The target is the nascent polypeptide-associated complex protein of Picrophilus torridus: MNPREIRRMMAQMGIKSTEMSDVKQVIFKGKDKDYIIDNASVTMIEAQGQKTFQVLGNLREVKKEVEQYSEDDIKLVMEQAKVTREKAIEALKAANGEPAQAILNLTS

The starting binder is a nanobody, numbered sequentially along its chain: QLQLVETGGGLVKPGGSLRLSCVVSGFNIFAGAMAWVRQAPGKELEWVSSIVPFLGAAYYEDSVKGRFTISTDNAKNTLYLQMSSLKPEDTAVYYCARINLDPDDPDEDIDHWGQGTQVTVSS

All structures and changes in binding described here are computed predictions, not laboratory measurements.

In the first step, Gly26→Lys + Arg98→Asn + Leu101→His, predicted binding to the target drops. In the starting binder, Gly26 hydrogen-bonds through backbone to target Ser41, Arg98 forms a salt bridge with target Glu19, and Leu101 rests against target Met10 while pairing backbones with Ser17. The variant cannot be placed reliably, but losing a charge pair and setting a polar ring beside methionine are both plausible costs. The starting design remains the incumbent.

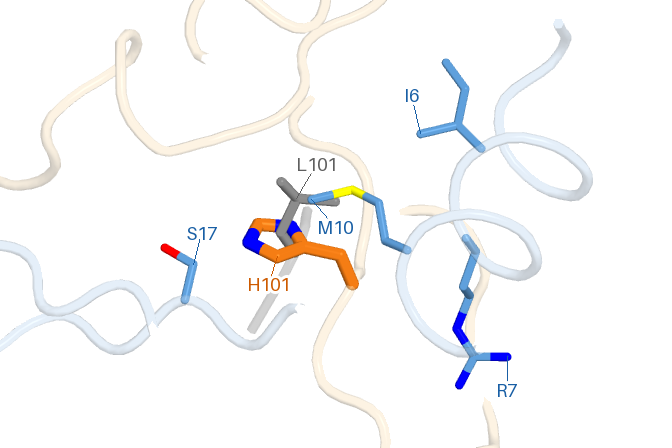
Leu101→His is shown with the old side chain in gray, the new one in orange, and target Ile6, Arg7, Met10 and Ser17 in blue. The close-ups each come from a single predicted structure, whose polar contacts are dashed; the text counts only contacts that most of the models share.

Taken as a set, Ala31→Tyr + Asn100→Tyr + Asp109→Glu is predicted to disfavor binding strongly. Binder Ala31 originally fits against target Ile45 and Gln54, Asn100 makes a backbone hydrogen bond to target Arg7, and Asp109 forms salt bridges with target Arg4 and Arg7. The new contacts are uncertain. Since glutamate keeps the charge, its extra length or the bulk of the tyrosines may be responsible.

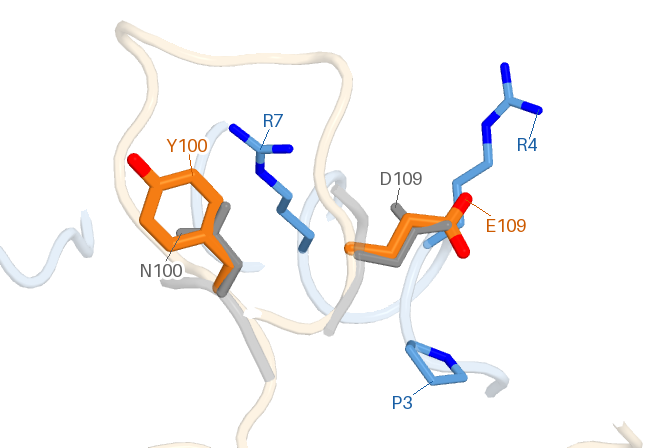
Asp109→Glu and Asn100→Tyr are shown with target Pro3, Arg4 and Arg7.

Judged against the incumbent, Ala35→Met + Tyr59→Met + Glu108→Gln confers diminished predicted binding. Beforehand, binder Ala35 grazes target Pro3, Tyr59 covers target Met1 and Ile6, and Glu108 has a backbone hydrogen bond to target Arg7. No dependable complex emerges, so crowding at position 35 and loss of the aromatic ring are only possible explanations.

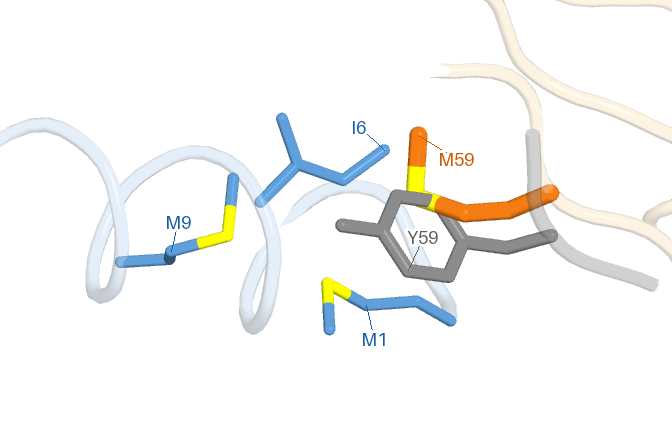
Tyr59→Met is shown with target Met1, Ile6 and Met9.

In the Ala31→Phe + Ala33→Ile + Glu108→Gly variant, the modelled interaction is weakened. The binder's alanines lie in CDR1, Ala31 against target Ile45 and Gln54 and Ala33 just within reach of target Ile6. Larger side chains may not fit, and glycine could loosen CDR3 where it meets target Arg7, although the variant's geometry is too uncertain to tell.

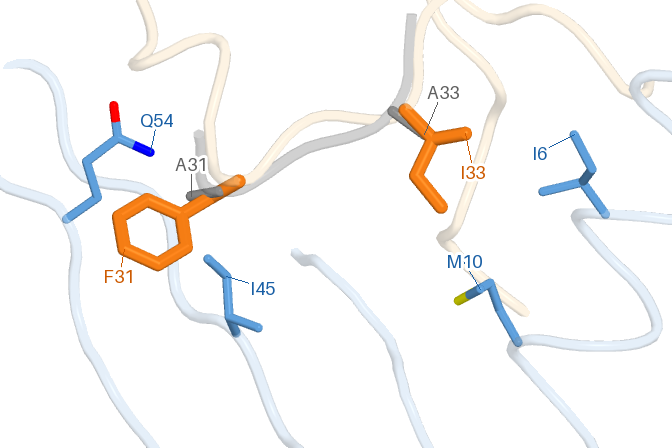
Ala31→Phe and Ala33→Ile are shown with target Ile6, Met10, Ile45 and Gln54.

Asn28→Leu + Gly32→Gln is likely an improvement in predicted binding. Binder Leu28 lies against target Gln54 and Leu56 as asparagine did, presumably offering Leu56 a better nonpolar partner. Gln32 hydrogen-bonds to target Ser17, where glycine made no lasting contact. Elsewhere, binder Leu2 meets target Glu19, and Ala31 eases away from target Ile45. Either substitution could account for the gain, and both enter the incumbent.

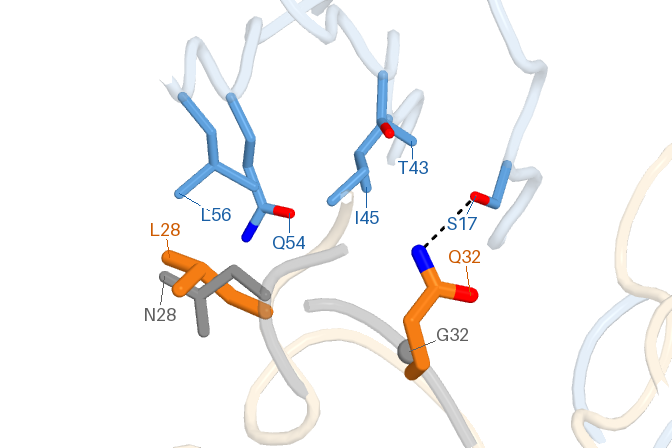
Asn28→Leu and Gly32→Gln are shown with target Ser17, Thr43, Ile45, Gln54 and Leu56.

Given Ala31→Tyr + Ile99→Glu + Asp105→Gln, computed binding falls sharply. In the incumbent, Ile99 nestles against Pro3, Ile6 and Arg7 of the target helix, Asp105 makes a backbone hydrogen bond to that arginine, and Ala31 brushes target Ile45 and Gln54. The variant has no trustworthy placement. A charge buried beside proline and isoleucine would probably be costly, and position 31 again carries a large ring.

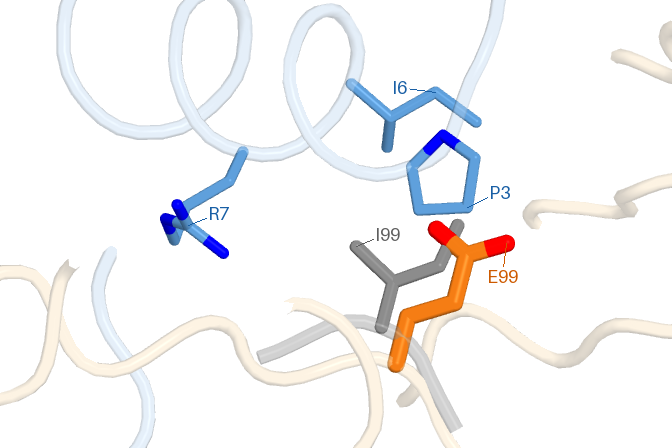
Ile99→Glu is shown with target Pro3, Ile6 and Arg7.

Taken together, Gln32→His + Asn100→Tyr + Asp109→Trp appears to disfavor modelled binding heavily. The substitutions replace the glutamine bonded to target Ser17, the asparagine lying against target Arg7, and the carboxylate paired with target Arg4 and Arg7. Their own contacts cannot be established, but tryptophan cannot supply the lost salt bridges.

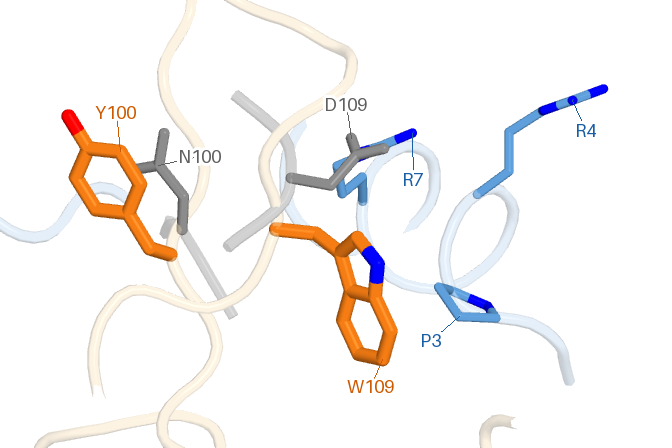
Asp109→Trp and Asn100→Tyr are shown with target Pro3, Arg4 and Arg7.

Relative to the incumbent, Gly26→Thr + Tyr59→Trp + Asp102→Ser confers slightly improved predicted binding, and all three are carried forward. Like their predecessors, binder Thr26 skims target Ser41 and Leu56, Trp59 covers target Met1 and Ile6, and Ser102 pairs backbones with target Ser17. Binder Asn100 loses its packing against target Arg7. These contacts do not explain the small gain.

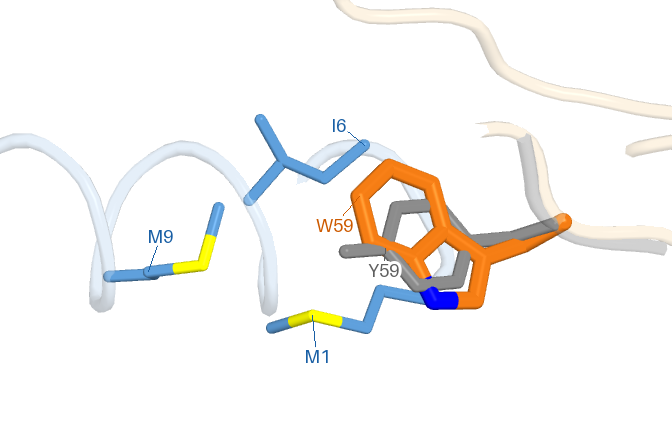
Tyr59→Trp is shown with target Met1, Ile6 and Met9.

In the Trp59→Tyr + Ser102→Asp variant, the predicted interaction is essentially preserved. Either ring covers target Met1 and Ile6, and either residue at 102 supports the backbone bond to target Ser17. Binder Asn100 settles back against target Arg7, while Arg98 loses its salt bridge to target Glu19. The incumbent stays, with Trp59 and Ser102.

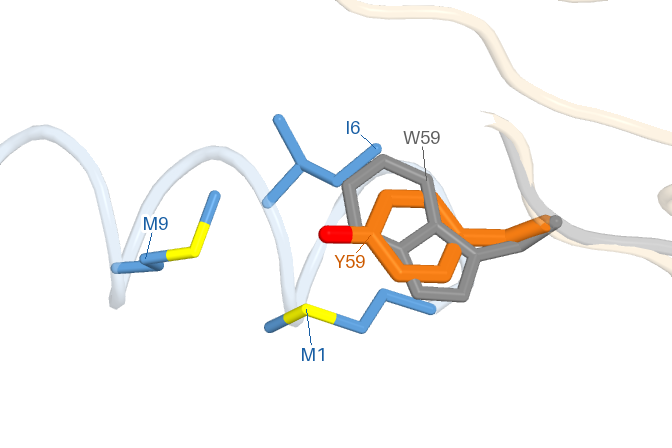
Trp59→Tyr is shown with target Met1, Ile6 and Met9.

Thr26→Gly + Trp59→Tyr is predicted to be about neutral, leaving the incumbent unchanged. Both positions keep their contacts, while binder Leu28 gains a backbone hydrogen bond to target Gln54 and binder His112 loses a hydrogen bond to target Glu19. Together with the previous step, this suggests that tryptophan offers little over tyrosine at position 59.

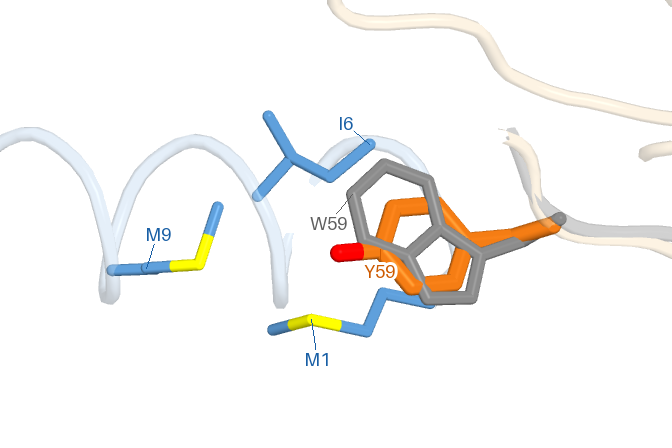
Trp59→Tyr is shown in this variant with target Met1, Ile6 and Met9.

With Thr26→Ser + Leu28→His + Trp59→Phe, expected binding drops. Locally, binder Ser26 and His28 add hydrogen bonds to target Ser41 and Gln54 respectively, and Phe59 still covers target Met1 and Ile6. However, binder Gln32 and Ser102 lose their bonds to target Ser17, and Pro106 its backbone bond to target Arg7. These losses may outweigh the local gains.

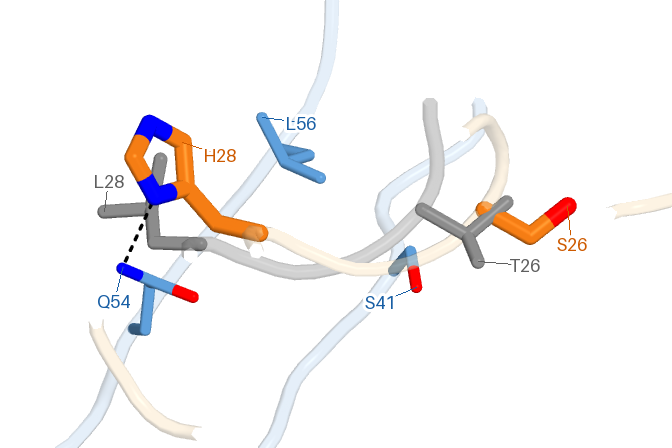
Leu28→His and Thr26→Ser are shown with target Ser41, Gln54 and Leu56.

As a group, Phe27→Asn + Asn100→Glu + Pro106→Lys appears to disfavor predicted binding. Binder Phe27 only brushes target Thr43 and Leu56, whereas Asn27 hydrogen-bonds to target Glu19. Glu100 and Lys106 retain the backbone bonds to target Arg7. CDR1 gains further contacts, including a backbone bond from Ala31 to target Ser17, but binder Gln32 and Ser102 release that serine and Pro103 leaves target Lys16. The altered hold on this strand may again be the cost.

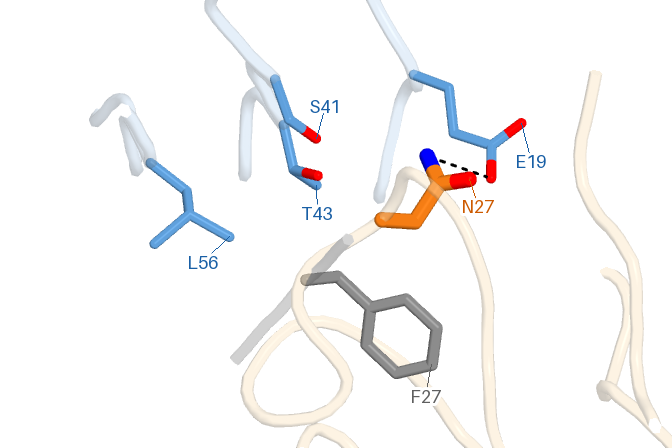
Phe27→Asn is shown with target Glu19, Ser41, Thr43 and Leu56.

Compared with the incumbent, Phe27→Gln + Pro106→Glu + Asp109→Leu confers diminished computed binding. Binder Gln27 makes only glancing contacts, and Glu106 lacks proline's backbone bond to target Arg7. Leu109 lies against target Pro3, Arg4 and Arg7 but cannot form aspartate's salt bridges. Although binder Phe30 and Ala31 gain contacts, Leu28 leaves target Gln54 and Leu56, and Gln32 loses its bond to target Ser17, so the penalty may arise in either loop.

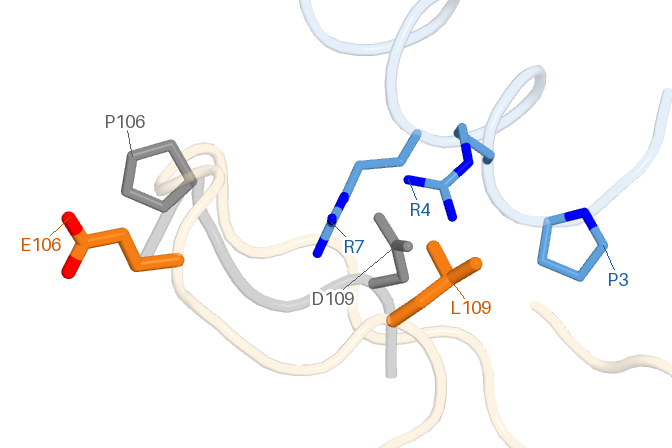
Asp109→Leu and Pro106→Glu are shown with target Pro3, Arg4 and Arg7.

In the Ala31→Asn + Ile99→Val + Ser102→Asp variant, the modelled interaction is slightly strengthened. Binder Asn31 packs against target Ile45 and Gln54, which alanine scarcely reaches in the incumbent. The smaller Val99 maintains contact with target Pro3, Ile6 and Arg7, and Asp102 keeps the backbone bond to target Ser17 while adding contact with Thr18. The fuller packing may explain the gain, and this variant becomes the incumbent.

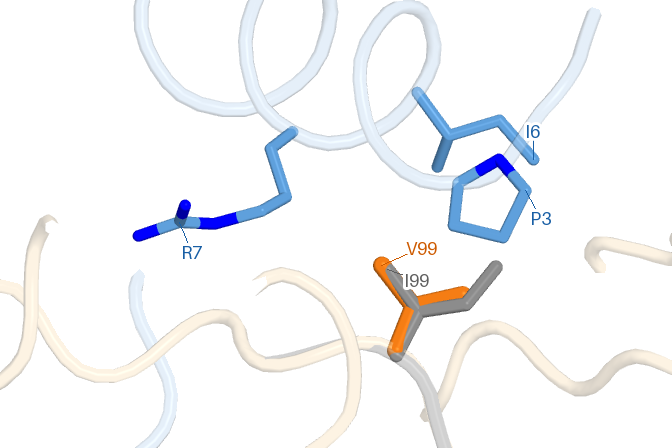
Ile99→Val is shown with target Pro3, Ile6 and Arg7.

Val52→Ile + Trp59→Tyr + Asp105→Ala is likely a slight improvement in predicted binding, and it is retained. Binder Ile52 brings a larger nonpolar side chain to target Ile6 and Met10, while Tyr59 keeps target Met1 but gives up Ile6. Binder positions 105 and 106 lose their backbone bonds to target Arg7, which now forms a salt bridge with binder Asp107. Better filling along the helix or the new charge pair could be responsible.

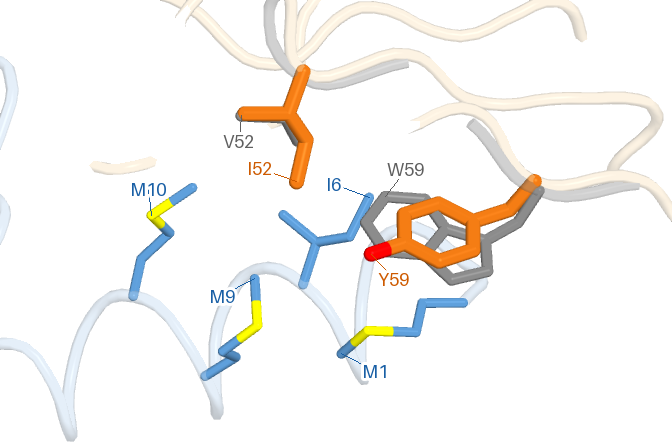
Val52→Ile and Trp59→Tyr are shown with target Met1, Ile6, Met9 and Met10.

This last incumbent is the best design overall, differing from the start by Gly26→Thr + Asn28→Leu + Ala31→Asn + Gly32→Gln + Val52→Ile + Ile99→Val + Asp105→Ala. It is predicted to bind far better than the starting design, with moderate confidence in the modelled interface. Its sequence is: QLQLVETGGGLVKPGGSLRLSCVVSTFLIFNQAMAWVRQAPGKELEWVSSIIPFLGAAYYEDSVKGRFTISTDNAKNTLYLQMSSLKPEDTAVYYCARVNLDPDAPDEDIDHWGQGTQVTVSS

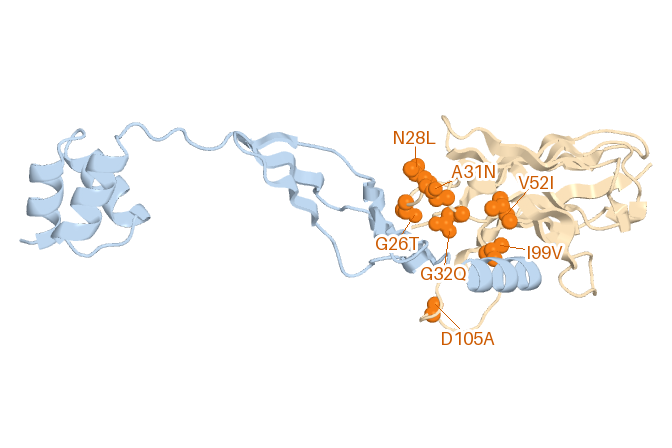
The final complex is shown with the target in pale blue, the binder in pale orange, and side chains that differ from the start as orange spheres.

The predictions favor a binder that covers the target's amino-terminal region, particularly Met1, Pro3, Ile6 and Met10, with nonpolar side chains. In this nanobody, that means aromatics at 47, 54 and 59 and aliphatic residues at 52, 99, 101 and 110, with tyrosine and tryptophan serving similarly at 59. Target Arg4 and Arg7 appear to prefer acidic partners, supplied by binder Asp109 and, for Arg7, Asp107.

Along the target strands, the favored designs pair the backbone of binder positions 101 and 102 with target Ser17, reach the same serine with Gln32, and meet target Glu19 with Arg98 and His112. They also place leucine at 28 against target Gln54 and Leu56, and a modest side chain such as asparagine at 31 against target Ile45.

The predictions argue against large aromatics at binder positions 31 and 100, a charge at 99, replacement of Asp109, and new CDR1 hydrogen bonds that come at the expense of the existing hold on target Ser17. Because every step combines substitutions, these preferences remain inferences from recurring patterns.